Nanobody Substitutions at the Surface of an Enterococcus Substrate-Binding Protein

The surface covered by this nanobody combines helices, loops and short stretches of strand, with aromatic and aliphatic side chains lying beside polar groups available for hydrogen bonding. It belongs to an ABC transporter substrate-binding protein from Enterococcus. All structures and binding effects described here are inferred by computation rather than observed in experiments.

The target sequence, which may represent a single domain, is: MLLEQSDKKLNRGVFLKRTWGKNLTILMLGIIITGCGEKSQETAKETKAYTFAVSTTVQSLDPKLAIDPTSQLVLNNVMEGLYKLNAKGEIVPGGANGLPEISKDGLKYVIRLRKDAMWSNGTPVVADDYVYSWKRTLSNQDSPNIGFFESIKNGKEIISGTMKPDKLGVYAKDKNTLVINLSTPIPYFTSMLINTAFFPQKQEVVEKEGDRYGTNSDSVIYNGPYIGVHGT

The starting nanobody is: QVQLQESGGGLVQPGGSLRLSCAASGSLSKFTWFGWYRQAPGKQRELVAAIELIPSSNYADSVKGRFTISRDNAKNTVYLQMNSLKPEDTAVYYCTAYSATSNREYWGQGTQVTVSS

Co-folded model of the target and the binder:
Amino acid sequence: MLLEQSDKKLNRGVFLKRTWGKNLTILMLGIIITGCGEKSQETAKETKAYTFAVSTTVQSLDPKLAIDPTSQLVLNNVMEGLYKLNAKGEIVPGGANGLPEISKDGLKYVIRLRKDAMWSNGTPVVADDYVYSWKRTLSNQDSPNIGFFESIKNGKEIISGTMKPDKLGVYAKDKNTLVINLSTPIPYFTSMLINTAFFPQKQEVVEKEGDRYGTNSDSVIYNGPYIGVHGT
Amino acid sequence: QVQLQESGGGLVQPGGSLRLSCAASGSLSKFTWFGWYRQAPGKQRELVAAIELIPSSNYADSVKGRFTISRDNAKNTVYLQMNSLKPEDTAVYYCTAYSATSNREYWGQGTQVTVSS
Repeated sequence: MLLEQSDKKLNRGVFLKRTWGKNLTILMLGIIITGCGEKSQETAKETKAYTFAVSTTVQSLDPKLAIDPTSQLVLNNVMEGLYKLNAKGEIVPGGANGLPEISKDGLKYVIRLRKDAMWSNGTPVVADDYVYSWKRTLSNQDSPNIGFFESIKNGKEIISGTMKPDKLGVYAKDKNTLVINLSTPIPYFTSMLINTAFFPQKQEVVEKEGDRYGTNSDSVIYNGPYIGVHGT
Repeated sequence: QVQLQESGGGLVQPGGSLRLSCAASGSLSKFTWFGWYRQAPGKQRELVAAIELIPSSNYADSVKGRFTISRDNAKNTVYLQMNSLKPEDTAVYYCTAYSATSNREYWGQGTQVTVSS
């Protein structure tokens, strides 16, 4: 697997002209976003596009379905959950604004969201995007990710089919406050939240795309540091 | 097939110290949480120390200030330093780890710690 780290260091036009001829870069990248990158200023034009090799094809960009390492790698670059791993392997806030507030019995988590988190269409990422996502996963009994929700209040009953997914113990207190009730104390629950299964989803987009959702780069909306331009 | 193997248990006098080690058969980087549990005869299993990759550690009140959890990624090992040991610290100690990728807990076989004069 090949990952090129940089949000700015690529001098696209000049480099590719030497290697590939002038037009290949434009056709292959799809979208070239010029931004303030590296201080290296070979030319005035910079790009924020990454190209990286993966060992297998991406199976799905739908957090409800994605379990393979390649799909999770892509999801971790183009989307973001409440918490994430930094480059040092430490758990840090992603969409959350700080660590969870946890009740003394360990059963209630209150998580405040960053107010500046945005979807790629410019709308804010809100608490209901998480609530919708998690309940949507449990609405499909064949989802490989339903087990992540077992310890959330009513999760076992929903998985067994004796309760409807709308009863899952998660709700938006307001646009920027997520409340999670657990059925038992789970000392590693914050660590659990870094999995792609807990990523937010925009209900409007999921319903618009229907069965296409997550099957290619054009069928999802992004809340992470990158967007997909050629993913299928 | 991740395996956790504890070592460093044994008999120690009150006020003494032990250092438990938990060696993982694979990289620690796949785990986002580590814990030490203990179970004394006739008692329920108790979480005594935990460490997440958030730079914080948690301890049961009964061991705060006496026990310290740490990890060494280069050695794929998690440690429990136990100082000022008391007879009530006598138990089987288990190393545990959680993987967010697989949503699984892993447990060692346990190591006996006996604090007796």

Residues are numbered sequentially along each chain, without an antibody numbering scheme, and those of the target are always identified as such. All three binding loops take part in the starting model. In CDR1, T32 hydrogen-bonds to target S191, and W33 rests against target P187 and Y188. In CDR2, E52 also bonds to target S191, while L53 meets target G89. CDR3 contributes Y98, A100, N103 and E105, and framework residue L47 touches target P187. Each variant is made from, and compared with, the best design so far, called the template.

1. L53→G removes the CDR2 side chain that lies against target G89. The substitution appears to improve predicted binding. Glycine only grazes target G89, E90 and I91, so added packing is an unlikely explanation. The loop may instead sit more easily beside this strand with less bulk and greater backbone freedom. This variant becomes the template.

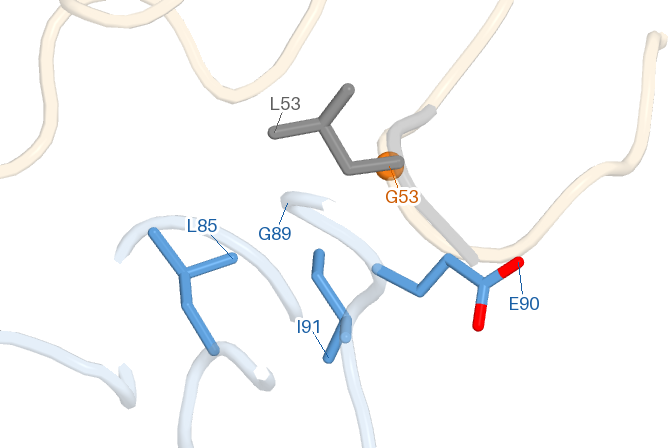
L53→G beside target L85, G89, E90 and I91, with the old side chain in gray, the new residue in orange and the target residues in blue. Only one of the repeated predictions is pictured each time, with dashes for its possible hydrogen bonds; only those that persist from model to model count as bonds in the text.

2. Y98→K replaces the CDR3 tyrosine that rests on target Y188, S191 and M192. Benchmarked against the template, the variant ranks far lower for predicted binding. The model cannot place it reliably on the target. A flexible, charged lysine is probably a poor replacement for a broad ring on this largely nonpolar patch, and Y98 is retained.

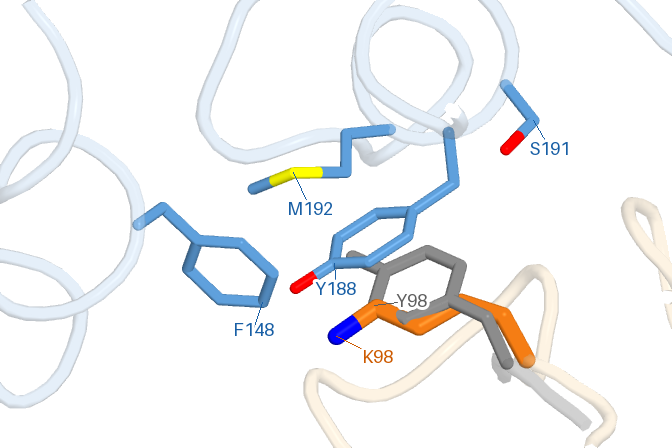
Y98→K with target F148, Y188, S191 and M192.

3. N103→Y puts an aromatic ring at a CDR3 position that touches target F148. The variant is predicted to be a weaker binder than the template. Tyrosine keeps that contact and both touches and hydrogen-bonds to target N195, but the backbone bonds from T32 to target S191 and from A100 to target N195 disappear. Accommodating the ring seems to cost more elsewhere than it gains locally, so N103 stays.

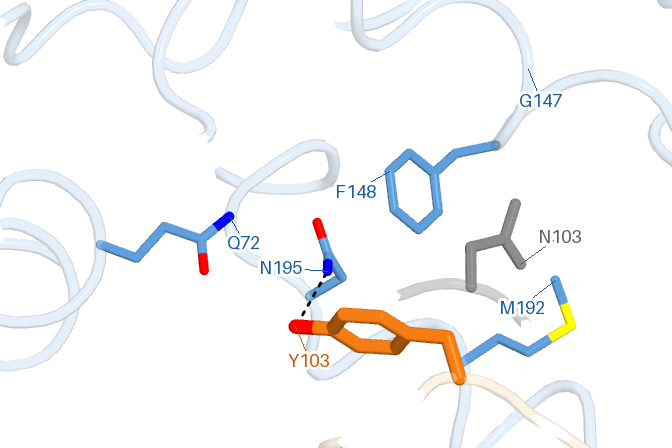
N103→Y among target Q72, G147, F148, M192 and N195.

4. I54→T + Y98→L alters a CDR2 contact with target I91 and L99, together with the CDR3 contact with target Y188, S191 and M192. The modelled interface is likely far worse than that of the template. No dependable binding arrangement emerges, and neither substitution is kept. Together with variant 2, this suggests that position 98 needs a ring, although I54→T may share responsibility.

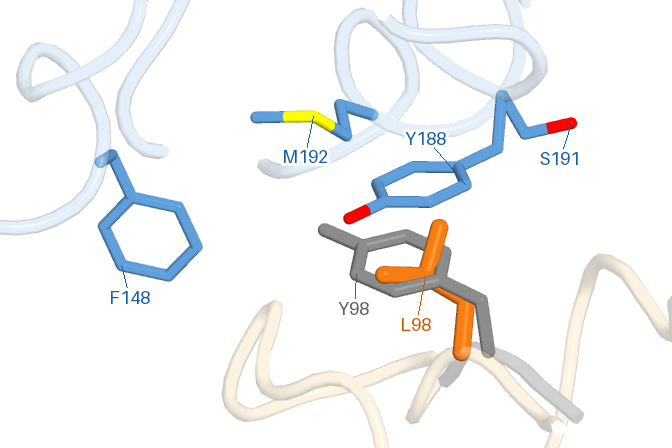
Y98→L with target F148, Y188, S191 and M192.

5. G53→R + N103→V replaces the glycine that skims target G89, E90 and I91 and the asparagine beside target F148. The pair appears to impair predicted binding severely. The nanobody's position is too uncertain for new contacts to be assigned. Arginine may crowd the strand, or branched valine may disturb CDR3, but the effects cannot be separated. The template is unchanged.

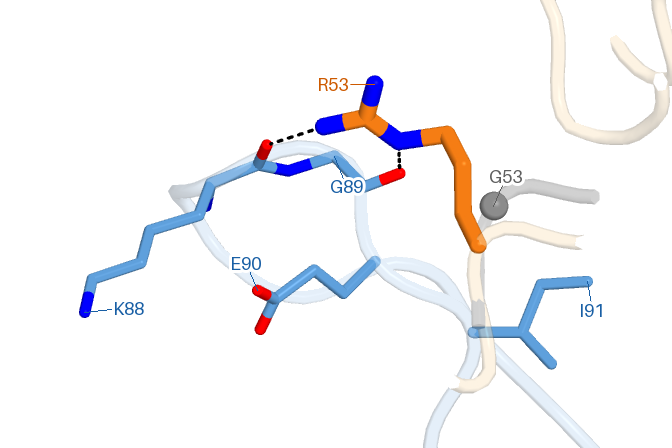
G53→R beside target K88, G89, E90 and I91.

6. I54→A + E105→L shortens the side chain lying on target I91 and L99 and replaces a CDR3 glutamate that, in this template, simply leans against target Y188. The variant ranks higher than the template for computed binding. A54 retains only a faint contact with target I91, while L105 lies against target Y188. Leucine plausibly covers the aromatic ring without the cost of stripping water from a charge, though the smaller residue at 54 could also help. Both substitutions enter the template.

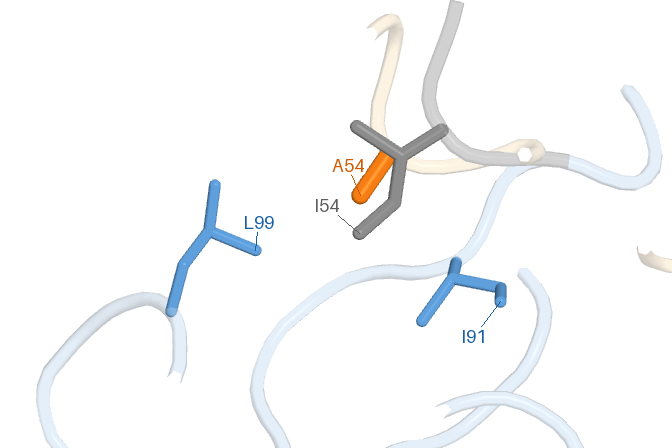
I54→A near target I91 and L99.

7. T32→E + G53→N changes a CDR1 threonine that touches target L85 and I194 and bonds to target S191 through both backbone and side chain, along with the glycine brushing target E90 and I91. The variant is expected to bind more weakly than the template. E32 contacts target I91 and I194 but makes neither bond to target S191. N53 meets target G89 and E90, bonding to the backbone of the former. These gains apparently fail to offset the losses in CDR1, and the pair is set aside.

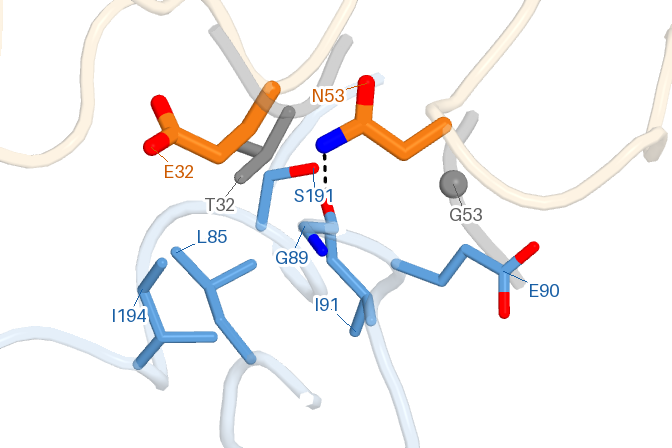
T32→E + G53→N with target L85, G89, E90, I91, S191 and I194.

8. T32→Y + G53→N changes the same two residues, this time placing a ring where threonine bonds to target S191. The predicted interface is likely poorer than the template's. Y32 spreads over target L85, I91 and I194 without bonding to target S191, and N53 touches only target E90. Wider nonpolar contact may be no substitute for the lost bonds, although G53→N could be the liability in both this variant and the previous one. T32 and G53 remain.

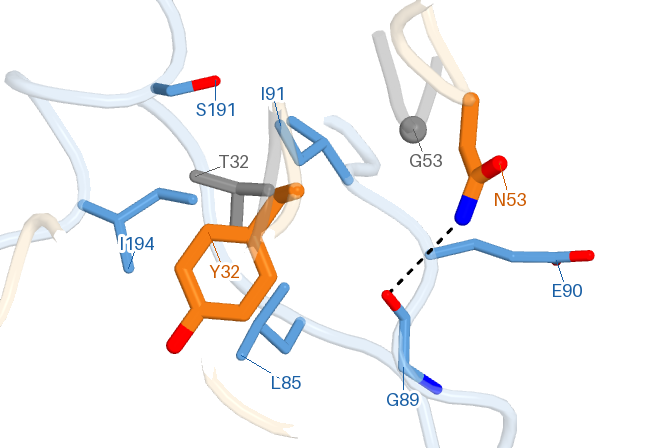
T32→Y + G53→N with target L85, G89, E90, I91, S191 and I194.

9. S29→R + L105→G changes a CDR1 serine with no lasting target contact and removes the side chain covering target Y188. In the model, the pair appears to weaken binding greatly. Neither new residue engages the target consistently, although the T101 backbone gains a hydrogen bond to target N195. Uncovering target Y188 is the simplest explanation, perhaps compounded by a more flexible CDR3. The template stands.

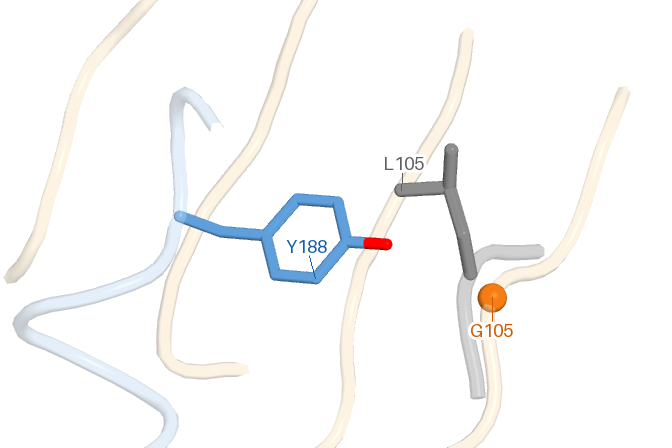
L105→G beside target Y188.

10. G53→P + Y98→F stiffens the backbone near target E90 and I91 and removes the hydroxyl from the ring on target Y188, S191 and M192. Compared with the template, the variant ranks lower for predicted binding. F98 keeps the same partners and P53 presses against target E90 and I91, yet E52 loses its bonds to the backbone and side chain of target S191. Proline may displace its neighbor E52, but a role for the missing hydroxyl cannot be excluded. Neither change is adopted.

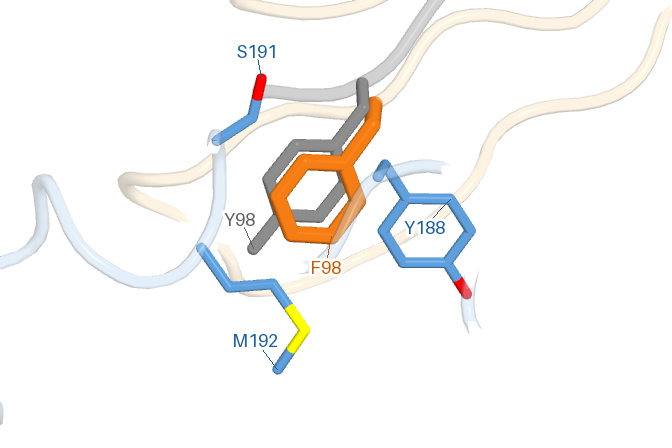
Y98→F with target Y188, S191 and M192.

11. F31→Q + G53→R replaces a CDR1 phenylalanine that makes no persistent target contact and the glycine lightly touching target E90 and I91. The variant is modelled as a weaker binder than the template. Q31 stays unengaged, and R53 bonds to the backbone of target K88. Meanwhile, the T32 backbone loses its bond to target S191, and E52 loses its bond to that serine's backbone. As in variant 3, a new bond seems to come at the expense of established ones, and the variant is dropped.

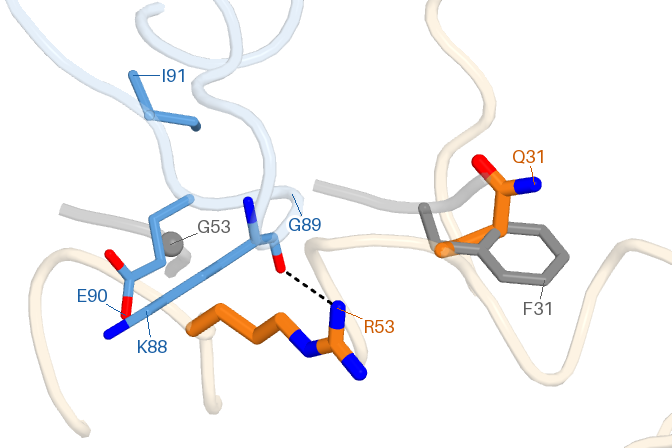
F31→Q + G53→R with target K88, G89, E90 and I91.

12. P55→S + A100→N replaces a CDR2 proline with no regular target contact and a CDR3 alanine whose backbone bonds to target N195. The computed interface is likely better than that of the template. N100 preserves the backbone bond, and S55 just reaches target E90. Nearby, A54 now settles against target G89 and forms a backbone-to-backbone hydrogen bond with it, while the T32 side chain gives up its bond to target S191. Removing proline may free CDR2 to meet the strand, though neither substitution is tested alone. Both are carried forward.

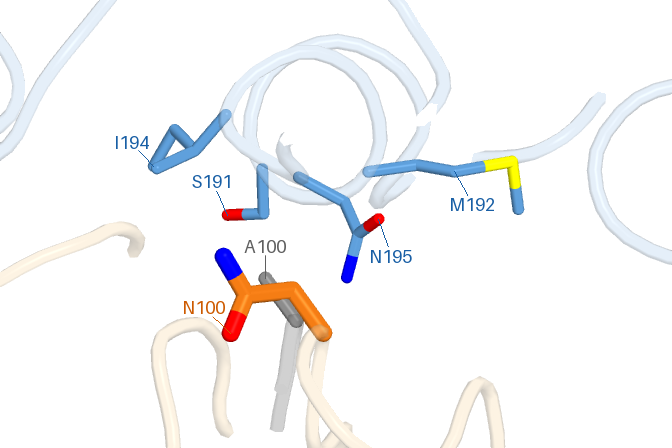
A100→N near target S191, M192, I194 and N195.

13. G53→K + S55→R puts two long, positive side chains into CDR2, where glycine skims target G89 and I91 and serine skims target E90. The pair appears to impair predicted binding. K53 contacts target G89, R55 contacts target L99, and T32 regains its side-chain bond to target S191. However, A54 loses both its packing and its backbone bond with target G89, suggesting that the added bulk pushes the loop off the strand. The template is kept.

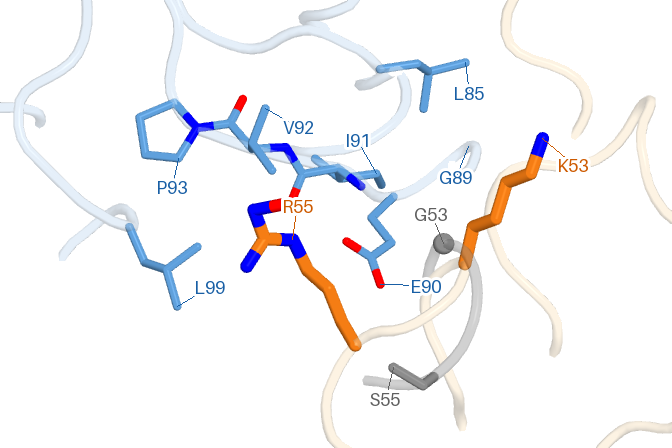
G53→K + S55→R with target L85, G89 through P93, and L99.

14. T32→N + S55→R replaces the threonine that touches target L85 and bonds through its backbone to target S191, along with the serine near target E90. The variant ranks below the template for expected binding. R55 forms a salt bridge with target E90 and N32 keeps the backbone bond, but position 32 no longer touches target L85, and A54 no longer packs against target G89. A salt bridge, often weak at a protein surface, probably cannot repay those losses. Both substitutions are discarded.

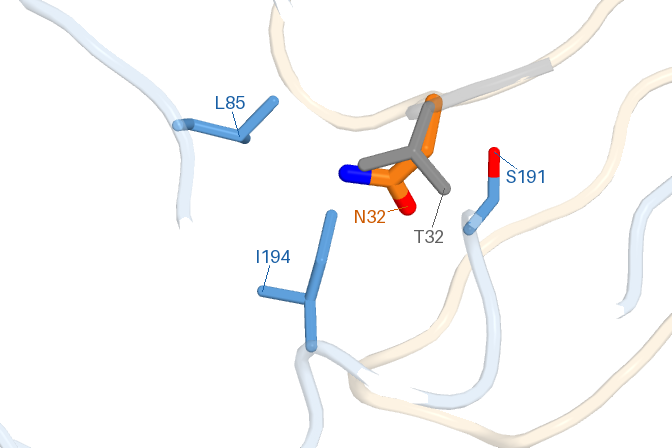
T32→N with target L85, S191 and I194.

15. W33→L + N100→Y shrinks the CDR1 side chain covering target P187 and Y188 and enlarges the residue whose backbone bonds to target N195. The variant is predicted to be a much weaker binder than the template. The nanobody shifts on the target, leaving L33 without a stable contact and Y100 against target L85. T32 loses its backbone bond to target S191, and A54 loses its hold on target G89. Tryptophan may be needed to fix the orientation, or the new tyrosine may favor a different one. The template is unchanged.

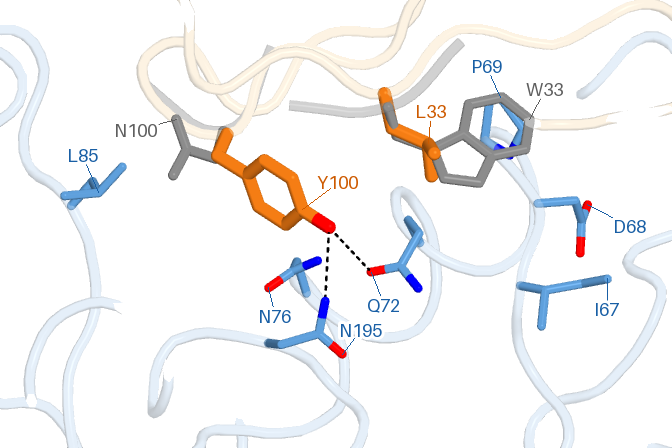
W33→L + N100→Y, with the old binder overlaid on the new pose, near target I67, D68, P69, Q72, N76, L85 and N195.

16. N103→Q + L105→A lengthens the side chain on target F148 and shortens the one on target Y188. The modelled interface is likely much worse than the template's. Both residues keep their partners, T32 regains its side-chain bond to target S191, and A54 stops packing against target G89. These contacts do not explain so large a decline, although reduced coverage of target Y188 would agree with variant 9. Neither substitution is retained.

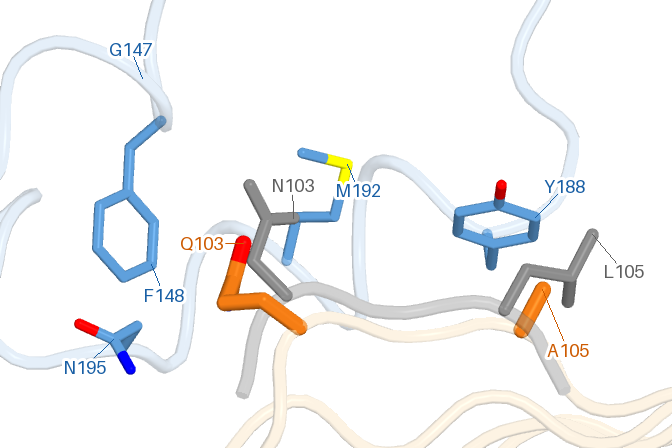
N103→Q + L105→A with target G147, F148, Y188, M192 and N195.

The best design overall is variant 12, which carries L53→G + I54→A + P55→S + A100→N + E105→L and ranks far above the starting nanobody for predicted binding. Its interface is modelled with confidence.

Its sequence is: QVQLQESGGGLVQPGGSLRLSCAASGSLSKFTWFGWYRQAPGKQRELVAAIEGASSSNYADSVKGRFTISRDNAKNTVYLQMNSLKPEDTAVYYCTAYSNTSNRLYWGQGTQVTVSS

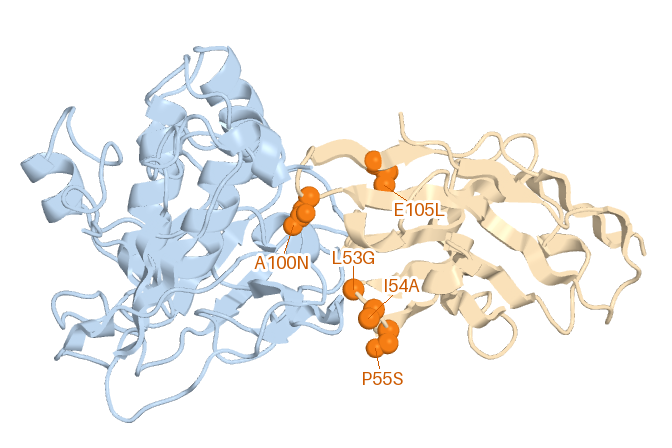
The whole final complex, with the target in pale blue, the binder in pale orange and the side chains that differ from the start as orange spheres.

The predictions favor a binder that covers target P187, Y188 and M192 with aromatic and aliphatic side chains, supplied here by W33, L47, Y98 and L105. Around this patch they favor compact polar residues. T32 touches target L85 and offers its backbone to target S191, which E52 also bonds, while the backbone at position 100 meets target N195 and N103 rests against target F148. Along the strand at target G89, they favor small residues at positions 53 to 55, with glycine at 53, apparently so that the two backbones can meet.

The predictions argue against lysine at 98 and tyrosine at 103. With less certainty, because the evidence comes mostly from paired substitutions, they also disfavor removing the rings at 33 or 98, shrinking L105, replacing T32, and adding bulk or rigidity to CDR2. On this surface, a new side-chain contact is seldom predicted to pay for disturbing the backbone hydrogen bonds and close packing already in place.